A tyrosine on a strand, just ahead of a pair of aspartates, is the landmark of this site on a reverse transcriptase domain-containing protein from Austropuccinia psidii MF-1. The structures and binding changes below are computed predictions, not experimental observations.

Target: MNQLLNVFNGSSIFSNIDLHGAYNLLRIKEGDEHLTCFRTKYGSFEYLIMPFGLTNAPASFHNLVNDIFQDLLDVYVVVYLDDIMVFSKSEEEHVTHVSTVLSRLRSNNLFAKASKCLFHVSSVEYLGYVVSSEGLKMDEENVQQILNWPPQRNLKALQLFLGFTNFYHCFIKNCSKKISSLTSFHKKDSCFPLNEEALSQFYQLKEAFTTAPILLYPPL

Starting minibinder, 89 residues: GPRQRRLNREEVVEFLADAVADGNNAIAEIQRGEVRTKRRARRMRRFFRRIIDRLVWIEEDYADDPNVVRVVRLTAGFLNAVMVLLKQQ

Here is the predicted structure of the unmutated complex.
Amino acid sequence: MNQLLNVFNGSSIFSNIDLHGAYNLLRIKEGDEHLTCFRTKYGSFEYLIMPFGLTNAPASFHNLVNDIFQDLLDVYVVVYLDDIMVFSKSEEEHVTHVSTVLSRLRSNNLFAKASKCLFHVSSVEYLGYVVSSEGLKMDEENVQQILNWPPQRNLKALQLFLGFTNFYHCFIKNCSKKISSLTSFHKKDSCFPLNEEALSQFYQLKEAFTTAPILLYPPL
Amino acid sequence: GPRQRRLNREEVVEFLADAVADGNNAIAEIQRGEVRTKRRARRMRRFFRRIIDRLVWIEEDYADDPNVVRVVRLTAGFLNAVMVLLKQQ
């Protein structure tokens, strides 16, 4: 886990730029291959881009954004879904970094509403974690999702839940021990609803997420 | 062309479960040192990128169901973390 998010180690200031509106415009159905011929609808729409000859695919949008910021990726920019996150070691650098990112967005006719952005914050959500100069903790929304997870009623739902507990196991003391009955229940012979032992382990895992500590970055 | 069918809730759960299993298998391959070339890592990243792109459509299709949206976003976050690990190979 620390390797995963170590790119932010030493960073103290963050900004998040939400491009949700731009992504939605790239979702024009395949039968509309010629909509770029009708992108003369001006006003606020002139700030959006629709590449010629492309089908409406999220891959095209993600490729566009990565191409725009290729030299900055993992230096002071990461791209995640509809978001561009800027991270810097100082506030002075951060002003320059954000200005560069906004300038490139403008030059490529991609804009975001300032009200949907976070600028110059001390912590930011990324990959289901809250990232700060201190380290990582679980996103509060993800904690609530786990707390609200009902007991699983079929094998696929159980597999999905266990898959996430495996990802977040670094936040759960004795995770392998706590899930042993649930993982044995994973077999083809599983019966639902969960038996008493598996159900108890399910609720113990949920409680452990509510007390998960912040994970500190390794020393520089 | 043929009309793209939206997944029902059961099909969404199956898609998410398979996606998360694929991500965990990739993590296991990384841990065992089985991702040996940058080409293989790039191919694996493209595979997960396609899944993440599909998740955006599912999120839109279920925008009125906050439980589905949250699980979809959780899945996308996980797969993006897998892609970051693959980039480090």
């Amino acid at each position: 886990m620390n390797q995963l998010l170590n790119v932010f180690n030493g960073s103290s200031i963050f900004s998040n730029i939400d491009l949700h509106g731009a992504y939605n415009l790239l979702r024009i159905k395949e039968g509309d291959e010629h909509l770029t011929c009708f992108r003369t609808k001006y006003g606020s729409f002139e700030y959006l881009i629709m590449p010629f000859g492309l089908t409406n695919a999220p891959a095209s949008f993600h490729n566009l954004v990565n191409d725009i910021f290729q030299d900055l990726l993992d230096v002071y920019v990461v791209v995640y879904l509809d978001d561009i996150m800027v991270f810097s070691k100082s506030e002075e650098e951060h002003v320059t970094h954000v200005s560069t990112v906004l300038s490139r967005l403008r030059s490529n006719n991609l804009f975001a509403k300032a009200s949907k952005c976070l600028f110059h914050v001390s912590s930011v959500e990324y990959l289901g974690y809250v990232v700060s100069s201190e380290g990582l903790k679980m996103d509060e929304e993800n904690v609530q999702q786990i707390l609200n997870w009902p007991p699983q009623r079929n094998l696929k739902a159980l597999q999905l839940f266990l898959g996430f507990t495996n990802f977040y196991h670094c936040f759960i003391k004795n995770c392998s021990k706590k899930i042993s009955s649930l993982t044995s229940f994973h077999k083809k012979d599983s019966c639902f609803p969960l038996n008493e032992e598996a159900l108890s382990q399910f609720y113990q895992l949920k409680e452990a997420f509510t007390t998960a500590p912040i994970l500190l970055y390794p020393p520089l | 062309g043929p009309r793209q069918r939206r997944l029902n809730r059961e099909e969404v759960v199956e898609f998410l479960a398979d996606a998360v299993a694929d991500g965990n298998n990739a993590i296991a391959e990384i841990q065992r040192g089985e991702v040996r070339t940058k080409r293989r890592a790039r191919r694996m990243r493209r595979f997960f990128r396609r899944i993440i792109d599909r998740l955006v459509w599912i999120e839109e299709d279920y925008a009125d169901d906050p439980n589905v949206v949250r699980v979809v976003r959780l899945t996308a976050g996980f797969l993006n973390a897998v892609m970051v690990l693959l980039k480090q190979q």

That tyrosine is target Y80, initially touched by the binder's helix 3. Helix 2 lies near target P58 and H62, and helix 1 runs along target K156, L160 and F164. Each step mutates the best binder so far, called the reference.

## Step 1: W57I and N80F

In the W57I/N80F variant, predicted recognition of the target is about the same. On helix 2, I57 gives up the tryptophan's contacts with target R27 and P58. On helix 3, F80 keeps target L127 but trades target Y80 for F8 and V78 as the binder shifts. Gains and losses may cancel, and the starting design remains the reference.

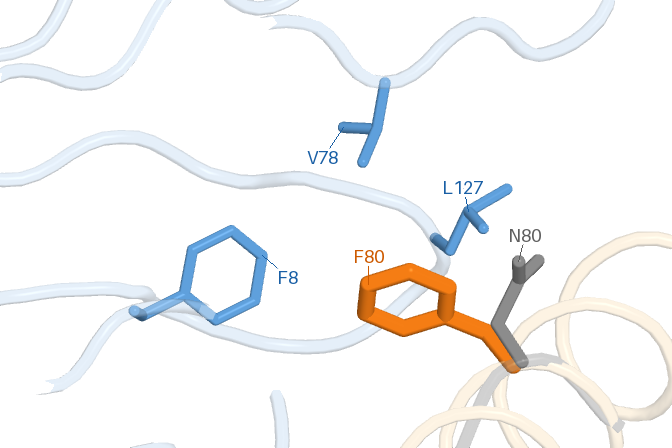
N80F near target F8, V78 and L127, with the old binder overlaid on the new pose, the old side chain gray, the new one orange and target residues blue. Dashes in these pictures mark polar contacts in a single prediction; a bond that most other predictions lack is treated as absent in the text.

## Step 2: F78A and N80Q

It seems that F78A and N80Q together favor predicted binding. On helix 3, the much smaller A78 still touches target F167. Q80 keeps the asparagine's contacts with target Y80 and L127 and adds a hydrogen bond to the backbone of target V79, plausibly through its extra reach. Binder R73 also gains a salt bridge to target D83. Neither mutation can be credited alone, and both enter the reference.

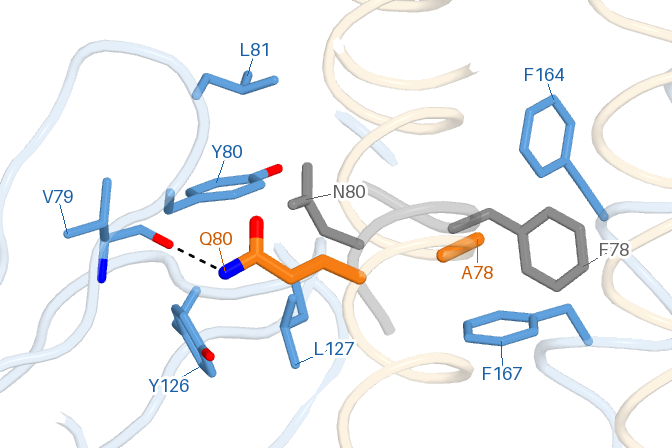
N80Q and F78A with target V79, Y80, L127 and F167.

## Step 3: N67Q and K87R

With N67Q and K87R, modelled binding improves. At one end of helix 3, N67 only grazes target Q145, whereas Q67 rests against target W149. At the other, R87 replaces the lysine's salt bridge to target D74 with packing against target D74 and V75. The binder also repositions, so the benefit may be spread across the interface. Both mutations are kept.

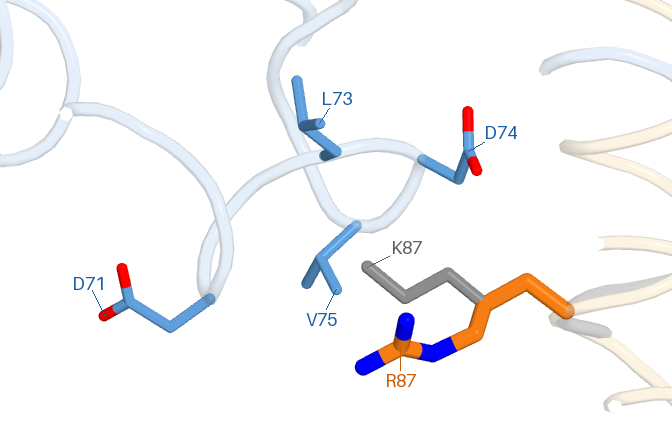
K87R beside target L73, D74 and V75, with the old binder overlaid on the new pose.

## Step 4: A81I

In the A81I variant, computed recognition is better. The helix 3 alanine hardly reaches target V7, L136 and F167, while isoleucine sits against target F8, L136 and F167. A larger nonpolar side chain probably fills spare room in this hydrophobic patch. A81I joins F78A, N80Q, N67Q and K87R in the reference.

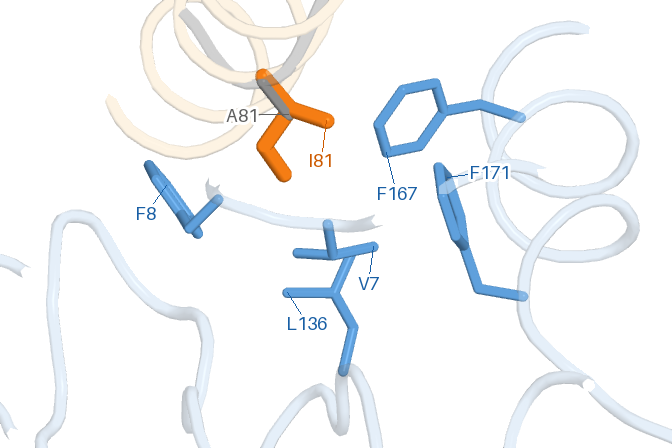
A81I among target V7, F8, L136, F167 and F171.

## Step 5: G77A

Placed in the reference, G77A appears unfavorable to predicted binding. The helix 3 glycine skims target L127 and Y129. Alanine makes firmer contact with L127, but the binder moves and helix 1 loses contacts with target W149 and P150. Alanine usually suits a helix better than glycine, yet here its methyl may act as a wedge. G77 stays.

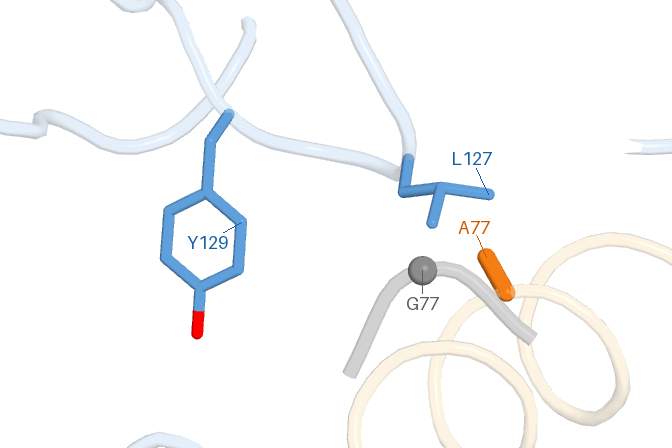
G77A next to target L127 and Y129.

## Step 6: E59D

With E59D, predicted binding holds steady. On helix 2, both glutamate and aspartate lean on target Y80 and hydrogen-bond to it, suggesting that the shorter side chain still brings its carboxylate close enough. The reference keeps E59.

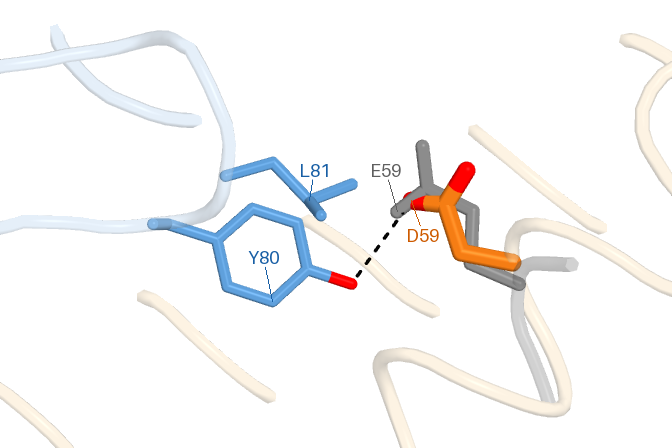
E59D with target Y80 and L81.

## Step 7: E14A and A76G

In the E14A/A76G variant, modelled recognition is poorer. On helix 1, A14 still touches target K156 but offers no opposing charge. On helix 3, G76 loses most of the alanine's contact with target Y80, and glycine may also loosen the helix. The binder shifts, taking helix 1 off target W149 and P150. Either mutation could be responsible, and neither is kept.

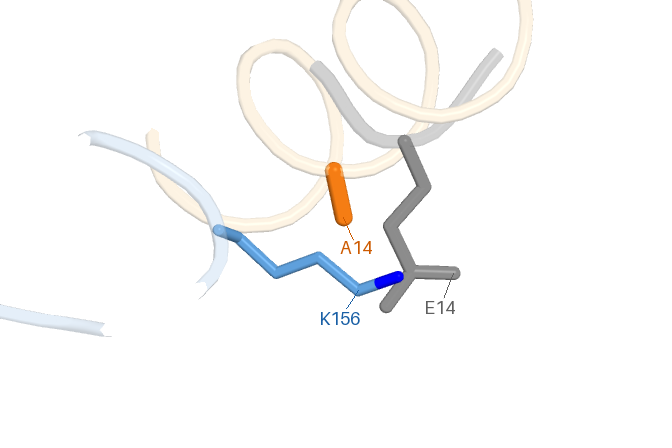
E14A beside target K156.

## Step 8: V13E and Q88R

It seems that V13E with Q88R is strongly unfavorable to computed binding. Helix 1's V13 nestles among target W149, P150, K156 and A157. Glutamate keeps only A157, though it adds a salt bridge to target R153. At the end of helix 3, R88 retains a hydrogen bond to the backbone of target N6 and adds one to V7, but leaves N9. Lost nonpolar packing at binder position 13 is a plausible cause, although the pair cannot prove it. Both are dropped.

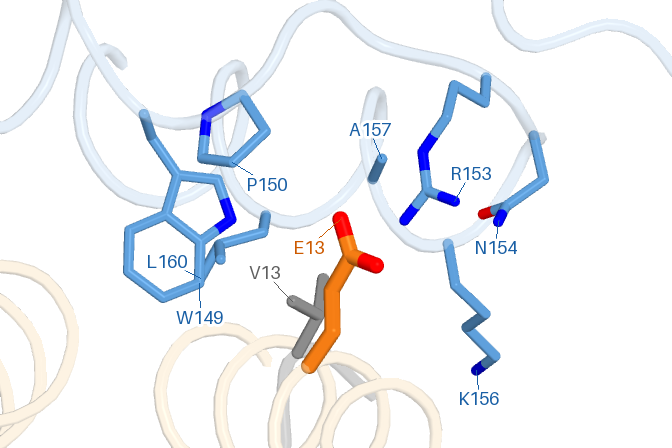
V13E among target W149, P150, R153, K156 and A157.

## Step 9: A17E and R45S

With A17E and R45S, binding is predicted to weaken. On helix 1, E17 keeps the alanine's contact with target L160, reaches Q159 and forms a salt bridge with K156. On helix 2, S45 loses the arginine's salt bridge and packing with target D74. The new ion pair apparently does not repay that loss and the reduced packing around target W149 and P150. The reference is unchanged.

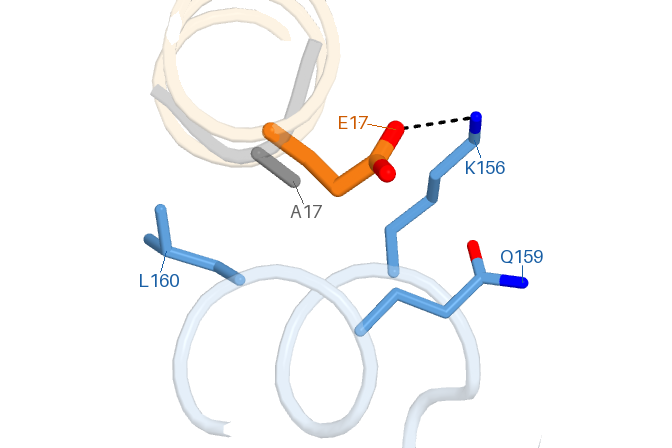
A17E with target K156, Q159 and L160.

## Step 10: V13L

In the V13L variant, predicted recognition is intact. Leucine keeps helix 1 against target W149, K156 and A157 while exchanging P150 for L160. This patch seems to accept a somewhat larger nonpolar residue without rewarding it, so V13 stays.

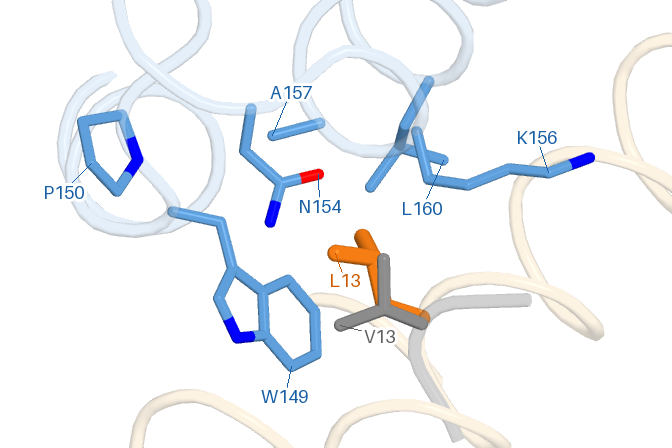
V13L among target W149, P150, K156, A157 and L160.

## Step 11: I52P and R73K

Placed in the reference, I52P and R73K look highly unfavorable to modelled binding. P52 still touches target Y80 and adds L81, but proline lacks a backbone amide hydrogen and may distort helix 2. On helix 3, K73 loses the arginine's contacts with target Y80 and L127, perhaps for want of the flat guanidinium group. The binder shifts and helix 1 leaves target W149. The two effects cannot be separated, and both mutations are discarded.

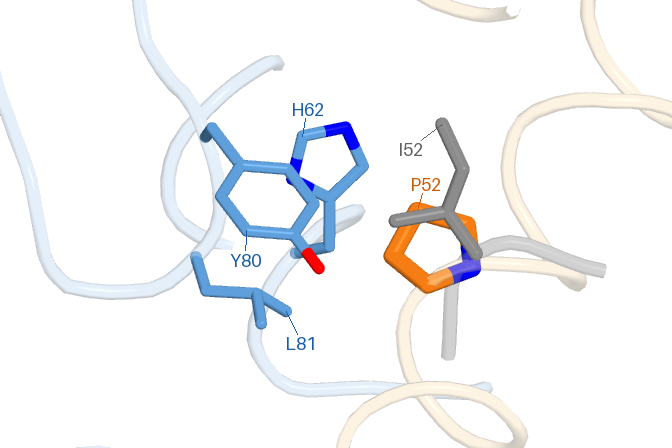
I52P near target H62, Y80 and L81, with the old binder overlaid on the new pose.

## Step 12: E14R and R32Y

With E14R and R32Y, computed binding weakens. Both lie on helix 1. R14 still touches target K156 but now places like charges together, while position 32 has no lasting target contact as either residue. Repulsion is a reasonable guess, though it does not readily explain the contacts lost elsewhere, at target D74 and N9. Neither mutation is kept.

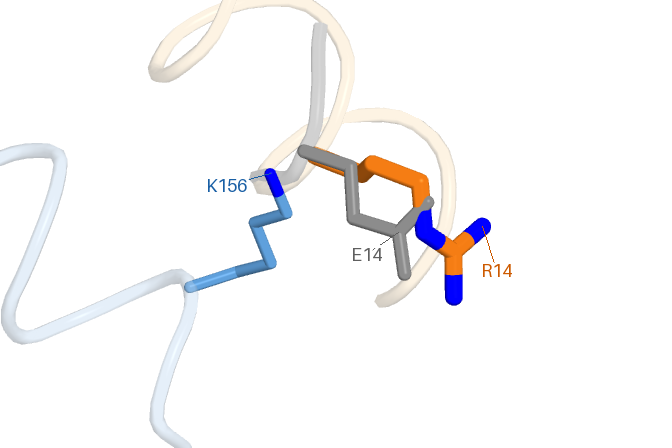
E14R beside target K156.

## Step 13: Q31A and A76V

In the Q31A/A76V variant, recognition is expected to be poorer. Trimming helix 1's Q31 removes most of its contact with target L5. On helix 3, V76 keeps target Y80 and adds L127, but beta-branched valine is less comfortable in a helix than alanine. Either cost might outweigh the added contact, and the reference stands.

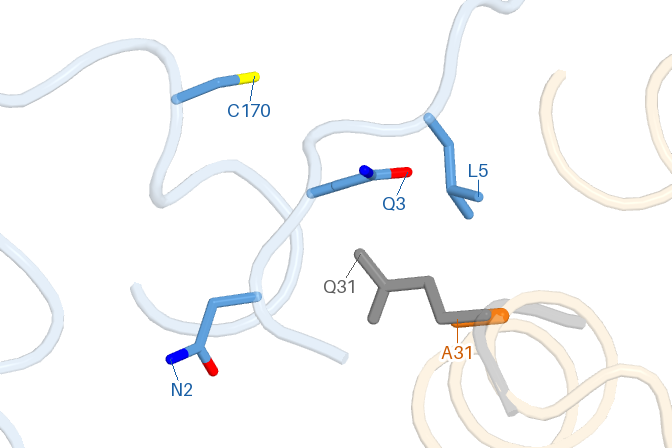
Q31A near target N2, Q3, L5 and C170.

## Step 14: E59G

It seems that E59G alone is very unfavorable to predicted binding. Glycine removes this position's hydrogen bond and packing with target Y80, and the binder shifts, with helix 1 losing target W149 and P150. Since aspartate is tolerated here, the loss likely reflects a missing anchor on the tyrosine, a more flexible helix 2, or both. E59 stays.

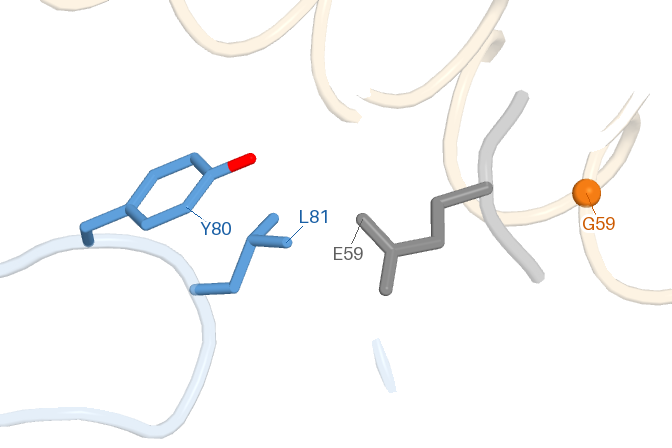
E59G with target Y80 and L81.

## Step 15: E14D

With E14D, modelled binding holds steady. Aspartate preserves helix 1's negative charge and contact beside target K156. That fits a preference for an acid, although the poorer alanine and arginine variants each carry a second mutation. The reference keeps E14.

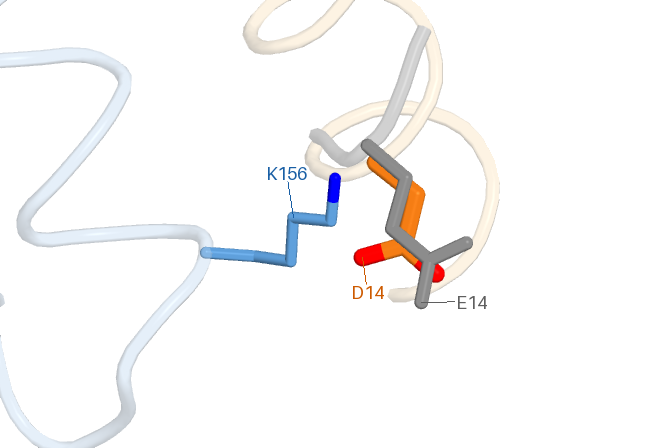
E14D beside target K156.

## What this target wants

The best design carries N67Q, F78A, N80Q, A81I and K87R. It is predicted to bind far better than the start, with a confidently modelled interface.

Final sequence: GPRQRRLNREEVVEFLADAVADGNNAIAEIQRGEVRTKRRARRMRRFFRRIIDRLVWIEEDYADDPQVVRVVRLTAGALQIVMVLLRQQ

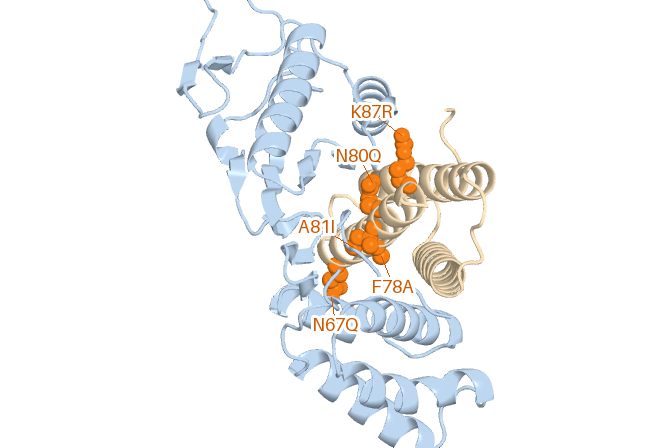
The final complex, with the target pale blue, the binder pale orange and side chains that differ from the start as orange spheres.

On helix 3, the predictions favor a substantial nonpolar residue at 81, against target F8, L136 and F167, alongside the packing of binder L74 and V84. They prefer glycine at 77 and, less certainly, alanine at 76. Binder Q80, which bonds to the target backbone, is favored together with A78, as is Q67, on target W149, together with R87.

On helix 2, they favor an acid at 59 that hydrogen-bonds to target Y80. Paired mutations also suggest keeping binder I52 and R73 around that tyrosine, and binder R45 opposite target D74. On helix 1, valine or leucine suits position 13, against target W149, and either acid suits 14.

The predictions argue against glycine at 59 and added bulk at 77, and more tentatively against proline at 52, an acid at 13 or a positive charge at 14. Check the whole interface after any local gain, because several poorer variants add contacts while helix 1 loses its hold on target W149.